# Nanobody substitutions against an antibiotic biosynthesis monooxygenase

Target, an antibiotic biosynthesis monooxygenase from Erythrobacteraceae: MIVVIGSFRIPPSMVDVMRPVMEAMMNGSRAEEGCIEYTYALDAFDPGLVRVIEKWRDKQALEAHLRTVHIAEWRAQCSALAVSDRELTGYETKDDGFHF

Starting nanobody (each chain is numbered sequentially): EVQLVESGGGLVQAGESLRLSCAASGSISKYNIMGWYRQPPGKQREGVAAINIKGDTAYAESVKGRFAISKANAKNTVYLQMNSLRPEDTAVYYCKVLDVGRAYWGQGTQVTVSS

Co-folded model of the target and the binder:
Amino acid sequence: MIVVIGSFRIPPSMVDVMRPVMEAMMNGSRAEEGCIEYTYALDAFDPGLVRVIEKWRDKQALEAHLRTVHIAEWRAQCSALAVSDRELTGYETKDDGFHF
Amino acid sequence: EVQLVESGGGLVQAGESLRLSCAASGSISKYNIMGWYRQPPGKQREGVAAINIKGDTAYAESVKGRFAISKANAKNTVYLQMNSLRPEDTAVYYCKVLDVGRAYWGQGTQVTVSS
Repeated sequence: MIVVIGSFRIPPSMVDVMRPVMEAMMNGSRAEEGCIEYTYALDAFDPGLVRVIEKWRDKQALEAHLRTVHIAEWRAQCSALAVSDRELTGYETKDDGFHF
Repeated sequence: EVQLVESGGGLVQAGESLRLSCAASGSISKYNIMGWYRQPPGKQREGVAAINIKGDTAYAESVKGRFAISKANAKNTVYLQMNSLRPEDTAVYYCKVLDVGRAYWGQGTQVTVSS
């Protein structure tokens, strides 16, 4: 399993404009073969900070995601809406996760 | 407000080609991305191809190498060249413009590919 964790920033004044763009990106990604989780979450205490959590079945699923039409649309809107400080890290996990 | 006019659909035989066009009228920003979605019979709408103002393109894996998207920026017009058509390409094809969080859709044009 591939887990992607990270964040990006949007200007706080643009959050409402970006919200439907983020929703479309999440819905498009969640419909992909091999997508286990795709979430953008606003940070409760840092205005404009968006936390990113993704889970993919394998590297091939993540690579296919990077070539989709909805990621191209996302990238174009990120430029238009002054998205900055994007940092995402992928981790390859063991199959056995811990349950609490 | 943006209006989209699609043309070029029709009925063709497998292996043939079609070219779709979509002209956008109204004011759109330099941050727009234009493209095509399709809805096959009984299925959800899916992305086919997109092109930004710089000419960067993206394609669904199922059409890569067969379809080519292009843009005439001076006319705000996007084209989809569809080669080597297959029965599974049968769908209503929709033009889309996404501009700074706003999505505009055409009325759709039918493409039918018979075996």

All structures and binding effects here come from computation, and none is measured.

## Round 1: L98F and G101D

In the L98F/G101D mutant, predicted binding is diminished relative to the starting design. In the binder's CDR3, Leu98 originally rests against target Glu73 and Gln77, while the Gly101 backbone hydrogen-bonds to Gln77. The mutant has no reliable modelled placement, so neither substitution can be singled out. The starting design remains the reference.

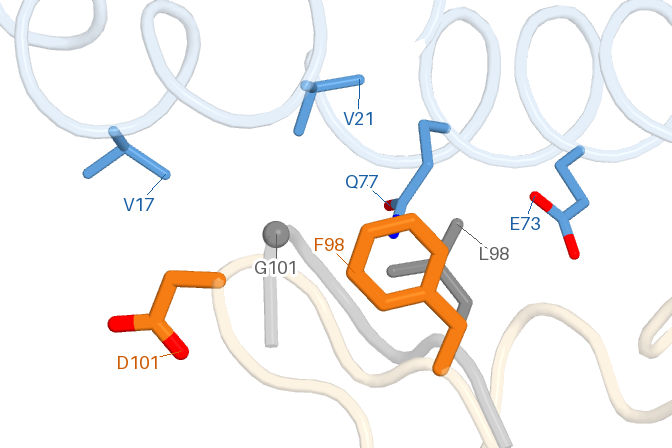
L98F and G101D near target Val17, Val21, Glu73 and Gln77, with old side chains gray, new ones orange and target residues blue. Here and below, any dashes link polar atoms that lie close in one sampled model; the description keeps to bonds found in a majority of the models.

## Round 2: L98K and D99I

With L98K and D99I, the binder is predicted to hold the target less tightly. Lysine brings a charge to the spot where Leu98 packs, and isoleucine removes one from neighboring Asp99, which only grazes target Gln77. No convincing complex emerges to explain the loss, and both are dropped.

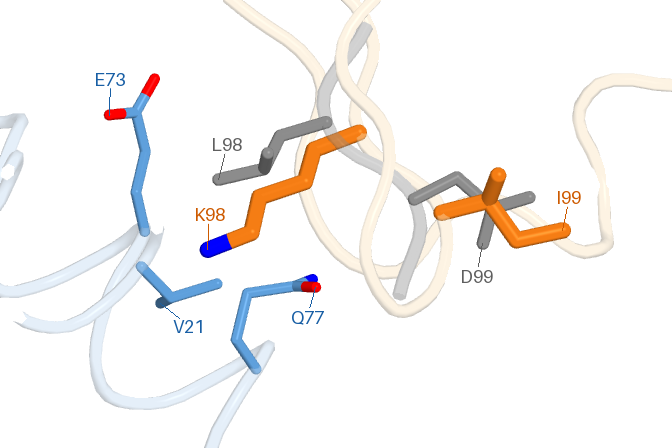
L98K and D99I, with the variant overlaid on the reference pose, near target Val21, Glu73 and Gln77.

## Round 3: I33M

Variant I33M shows essentially no change in computed affinity. Ile33, in CDR1, lies against target Ala72, Glu73 and Ala76. The unbranched methionine keeps Ala72 and Glu73 but gives up Ala76, suggesting that this last contact is dispensable here. The reference keeps Ile33.

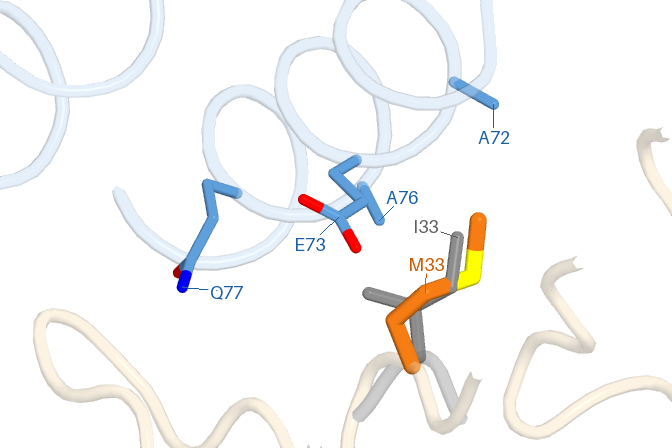
I33M beside target Ala72, Glu73, Ala76 and Gln77.

## Round 4: L98I and D99W

Carrying L98I and D99W, the binder is expected to attach less firmly. Isoleucine moves the branch of Leu98 closer to the backbone, and tryptophan puts a large ring where Asp99 skims target Gln77. The resulting pose is too uncertain to show which matters, and neither is kept.

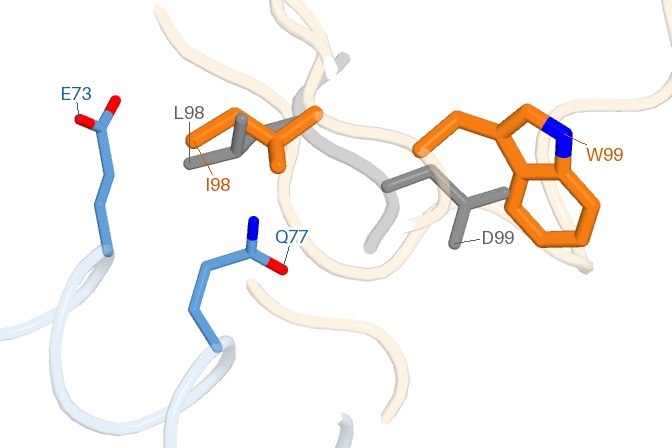
L98I and D99W near target Glu73 and Gln77.

## Round 5: A58T

When A58T is introduced, predicted binding improves. Ala58, in CDR2, makes only glancing contact with target Arg67, Thr68, Val69 and Ala72. Threonine reaches far enough to pack against Val69 and Ala72, probably filling space beside these small nonpolar side chains. This variant becomes the reference.

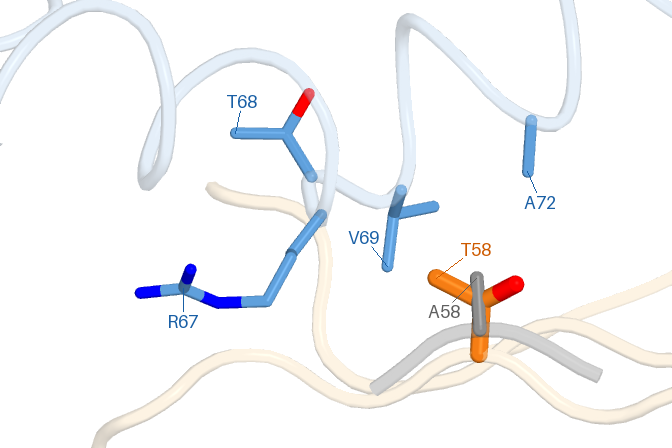
A58T beside target Arg67, Thr68, Val69 and Ala72.

## Round 6: I33T and D99L

With I33T and D99L engineered in, the target finds the binder a tighter partner in the model. The smaller Thr33 retains target Glu73 but releases Ala72 and Ala76. In the current reference, Asp99 hydrogen-bonds to target Gln77 through its backbone, and Leu99 does the same.

Nearby, binder Asn32 now packs on target Ala76 and hydrogen-bonds to its backbone and to Gln77. Binder Lys64 also ceases to sit near the like-charged target Arg67. These indirect changes may explain the gain, though the credit cannot be divided between the substitutions. Both enter the reference.

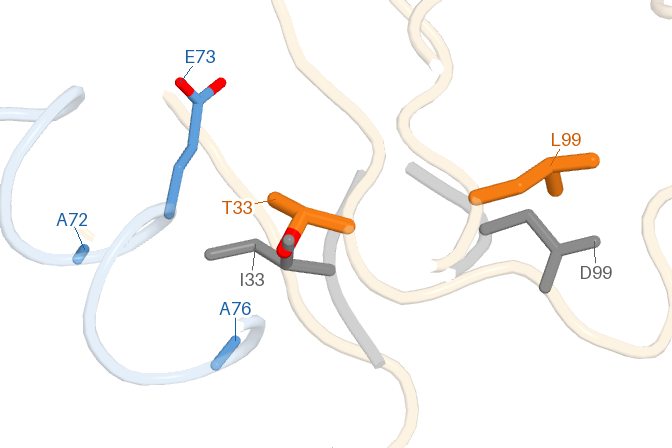
I33T and D99L, with target Ala72, Glu73 and Ala76.

## Round 7: L98H

The L98H mutant shows diminished binding in the prediction. Leu98 packs on target Glu73 and Gln77, but the binder now docks differently, with His98 lying against target Arg30, Cys35 and Ile36 and hydrogen-bonding to their backbone. The polar ring may be a poor replacement for leucine at the original site. The reference is unchanged.

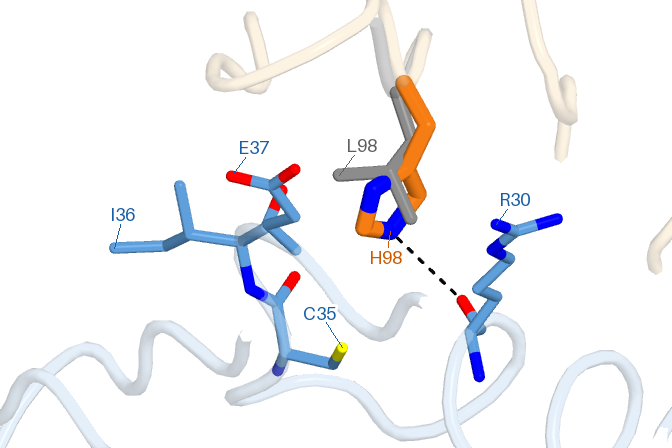
L98H, with the old binder overlaid on the new pose, near target Arg30, Cys35, Ile36 and Glu37.

## Round 8: L98R

With L98R, the modelled binder holds the target far less tightly. A positive charge might seem to suit target Glu73, but binder Lys96 already forms a salt bridge with it. No dependable pose is found, so it is only an inference that the position needs uncharged packing. Leu98 stays.

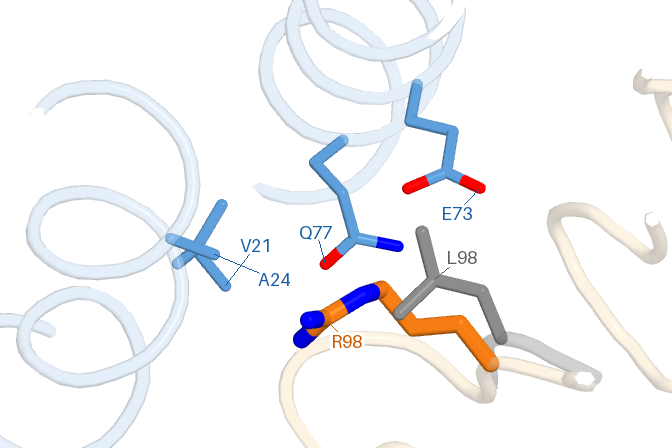
L98R near target Val21, Ala24, Glu73 and Gln77.

## Round 9: N32K and L98E

Variant N32K/L98E suffers a large loss in predicted affinity. Lysine replaces the asparagine that bonds to target Ala76 and Gln77, while glutamate puts a negative charge where Leu98 meets target Glu73. Repulsion is plausible, but the complex is too uncertain to confirm it or separate the two effects. Both are discarded.

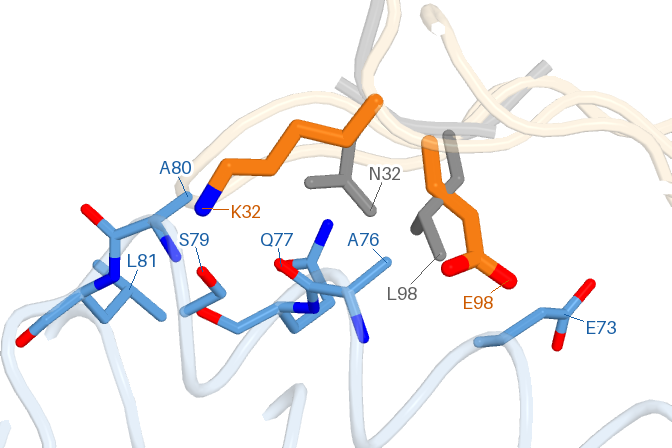
N32K and L98E, with the variant overlaid on the reference pose, near target Glu73, Ala76, Gln77, Ser79, Ala80 and Leu81.

## Round 10: G101L

Carrying G101L, the binder is predicted to attach much less firmly. Leu101 gains nonpolar contact with target Val17 and Leu81 but loses glycine's backbone hydrogen bond to Gln77. Binder Leu99 loses its bond to Gln77 too, and Asn32 its bonds to Ala76 and Gln77.

A new backbone bond from binder Val100 to Gln77 does not compensate, and binder Lys64 is back near target Arg67. Glycine probably permits a close fit of the loop that a side chain disturbs, and it is retained.

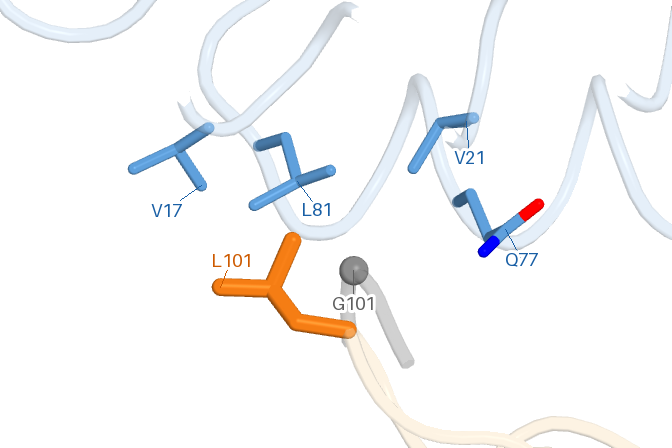
G101L among target Val17, Val21, Gln77 and Leu81.

## Round 11: N32L

If N32L is introduced, the computed verdict is an improvement in binding. Leucine gives up the hydrogen bonds of Asn32 and instead packs along target Ala76, Gln77 and Ala80, while binder Thr33 loses touch with Glu73. This alanine-rich stretch of helix seems to reward a fitted nonpolar side chain more than a polar one. Leu32 joins the reference.

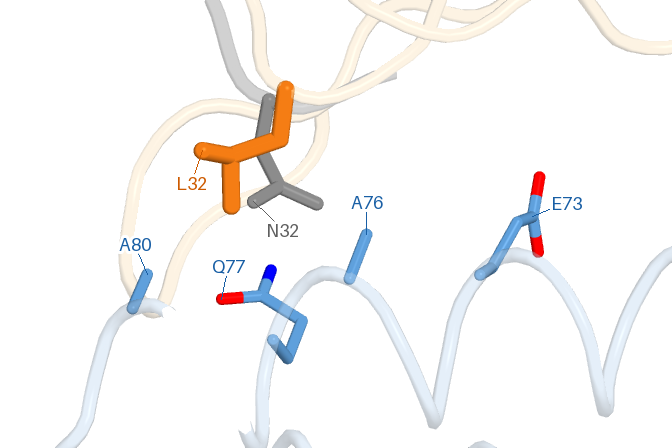
N32L beside target Glu73, Ala76, Gln77 and Ala80.

## Round 12: L98I, L99F and V100P

Engineering in L98I, L99F and V100P makes the binder a looser predicted partner. In the reference, Leu98 touches target Glu73, the Leu99 backbone bonds to Gln77, and Val100 packs on Ala80 and Leu81. The variant docks differently, with Ile98 against target Arg30 and Cys35 and no lasting contact from Phe99 or Pro100. Proline restricts the backbone and may reshape CDR3, but its effect is not isolated. None is carried forward.

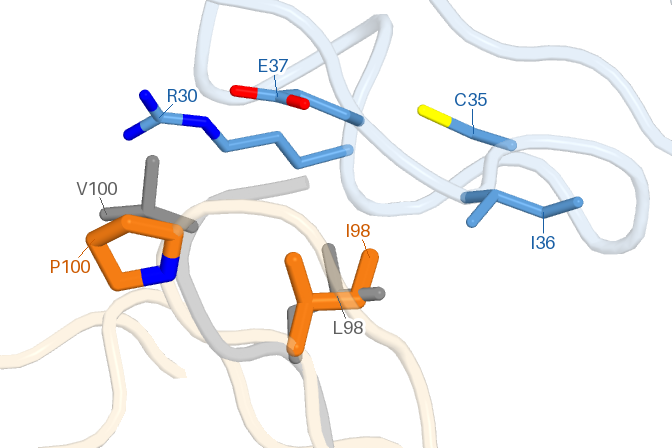
L98I and V100P, with the old binder overlaid on the new pose, near target Arg30, Cys35, Ile36 and Glu37.

## Round 13: L32F

In mutant L32F, modelled binding is greatly diminished. Of the target residues that Leu32 covers, Phe32 keeps Ala80 and loses Ala76 and Gln77, although binder Thr33 regains Glu73. The rigid ring apparently cannot settle along the helix as leucine does, so the reference keeps Leu32.

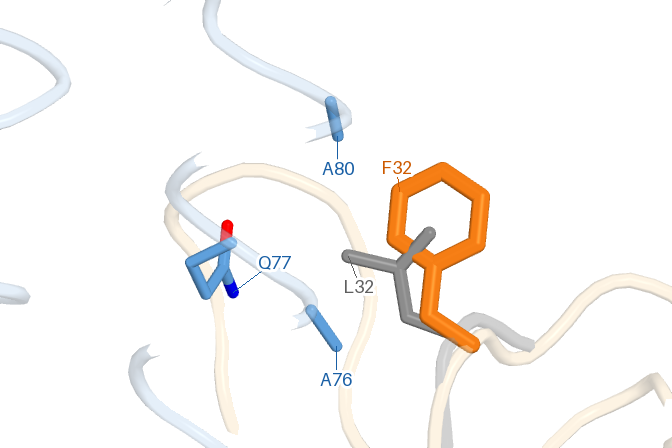
L32F beside target Ala76, Gln77 and Ala80.

## Round 14: L32Y

With L32Y, the binder is expected to bind far less tightly. Leucine's packing on target Ala76, Gln77 and Ala80 gives way to a complex with no trustworthy placement. Together with Phe32, this suggests that an aromatic ring is the wrong shape here, with or without a hydroxyl. Leu32 again stays.

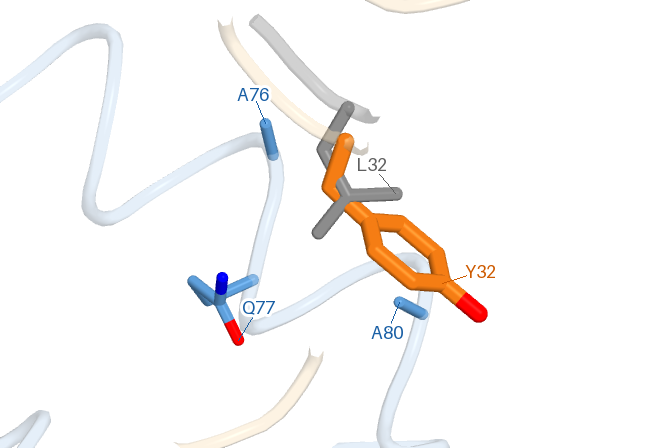
L32Y near target Ala76, Gln77 and Ala80.

## Round 15: Y59E, L98Y and R102K

Variant Y59E/L98Y/R102K gains in predicted affinity. Tyr98 packs on both target Glu73 and Gln77, whereas Leu98 in the current reference reaches only Glu73. Binder Thr33 also recovers its contact with Glu73.

In CDR2, Glu59 only brushes target Arg67, as Tyr59 does, and forms no salt bridge. In CDR3, Lys102 loses the faint contact of Arg102 with Gln77. Tyr98 offers the most visible explanation, but the three are tested only together, and all enter the reference.

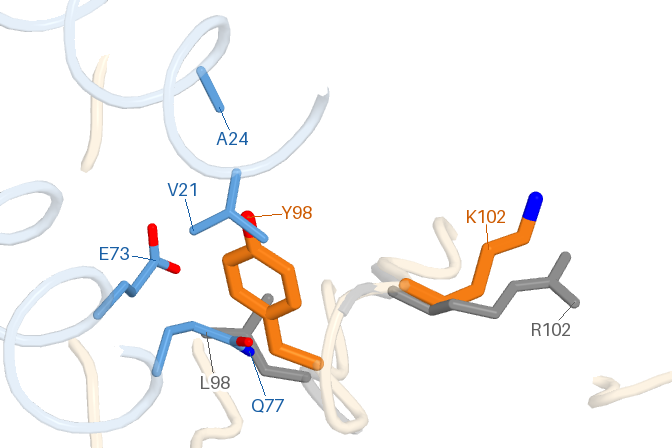
L98Y and R102K, with target Val21, Ala24, Glu73 and Gln77.

## Round 16: Y98H

Carrying Y98H, the binder attaches less firmly in the model. Histidine keeps tyrosine's contact with target Glu73 but loses Gln77, probably because the smaller, more polar ring covers less of the helix. This isolates an advantage of tyrosine over histidine, though not over leucine. Tyr98 is retained.

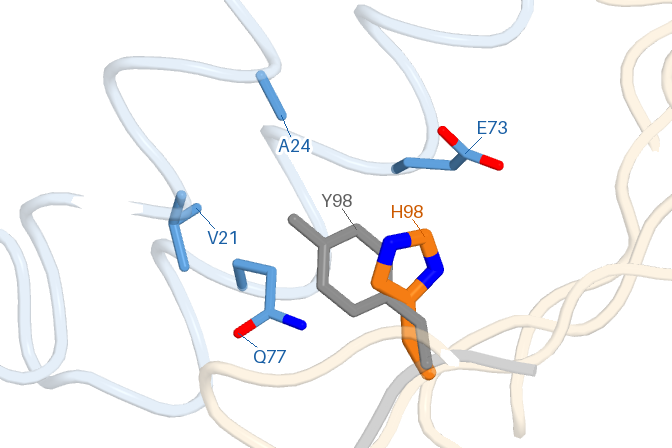
Y98H near target Val21, Ala24, Glu73 and Gln77.

## Round 17: G55D and Y98H

When G55D and Y98H are introduced together, predicted binding is impaired. Position 55, in CDR2, makes no consistent target contact as either glycine or aspartate, and His98 again meets target Glu73 without Gln77. Since Y98H is unfavorable alone, it could account for the loss. Neither is kept.

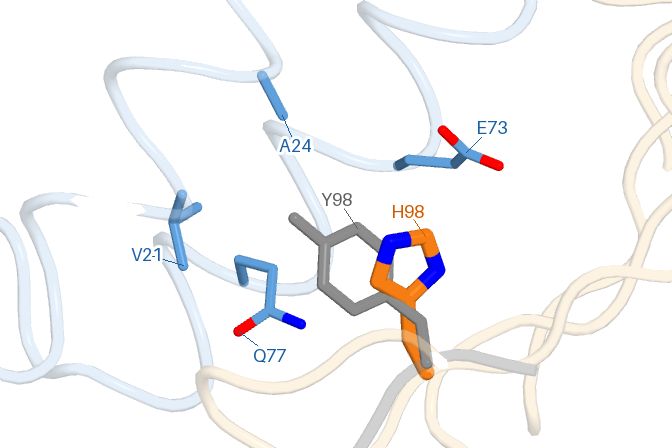
Y98H, as modelled in the double variant, near target Val21, Ala24, Glu73 and Gln77.

## Round 18: A50T, T58S and L99Y

With A50T, T58S and L99Y engineered in, the target is expected to find the binder a much looser partner. In CDR2, Thr50 packs on target Val69, which Ala50 hardly reaches. Ser58, lacking threonine's methyl group, keeps only marginal contact with Val69 and Ala72. Tyr99 preserves the backbone bond to target Gln77.

Lost packing at position 58 would agree with the A58T result, but the other two substitutions may contribute to so large a drop. The reference stands.

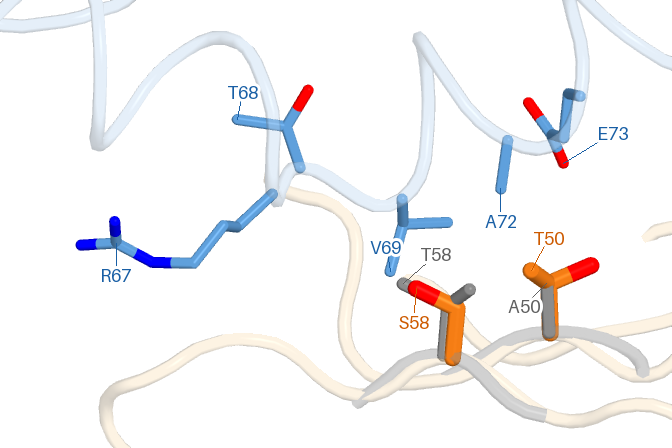
T58S and A50T beside target Arg67, Thr68, Val69, Ala72 and Glu73.

## The resulting design

The best design is the reference from round 15, carrying N32L, I33T, A58T, Y59E, L98Y, D99L and R102K. Its interface is confidently modelled, and its predicted binding is far better than that of the starting design.

Its sequence: EVQLVESGGGLVQAGESLRLSCAASGSISKYLTMGWYRQPPGKQREGVAAINIKGDTTEAESVKGRFAISKANAKNTVYLQMNSLRPEDTAVYYCKVYLVGKAYWGQGTQVTVSS

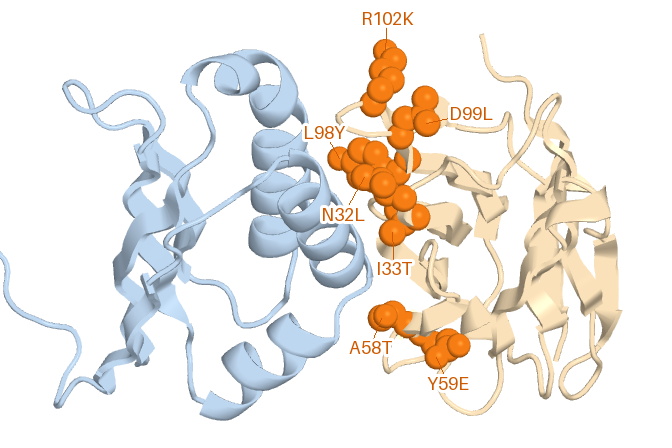
The final complex, with the target pale blue, the binder pale orange and the side chains that differ from the start as orange spheres.

## What the predictions favor

The predictions favor a binder that follows the largely helical target surface from Arg67 to Leu81. Target Glu73 takes a salt bridge from binder Lys96, a hydrogen bond from framework Tyr37 and packing from Thr33, while target Arg67 pairs with framework Glu61. Positions 37, 61 and 96 are never varied, so their value is inferred from contacts alone.

Nonpolar patches favor modest, well-fitted side chains: leucine at binder position 32 against target Ala76, Gln77 and Ala80, threonine at 58 against Val69 and Ala72, and valine at 100 against Leu81. Position 98 favors an uncharged side chain that spans target Glu73 and Gln77, with tyrosine in the best design. Gln77 also hydrogen-bonds to the binder backbone at 99 and 101, an arrangement that appears to need glycine at 101.

The predictions argue against aromatic rings at 32, histidine or arginine at 98, and leucine at 101. Lysine and glutamate at 98 and serine at 58 also look unpromising, though each appears only alongside other substitutions. Extra nonpolar contact is not expected to pay if it disrupts the hydrogen bonding of CDR3 to target Gln77.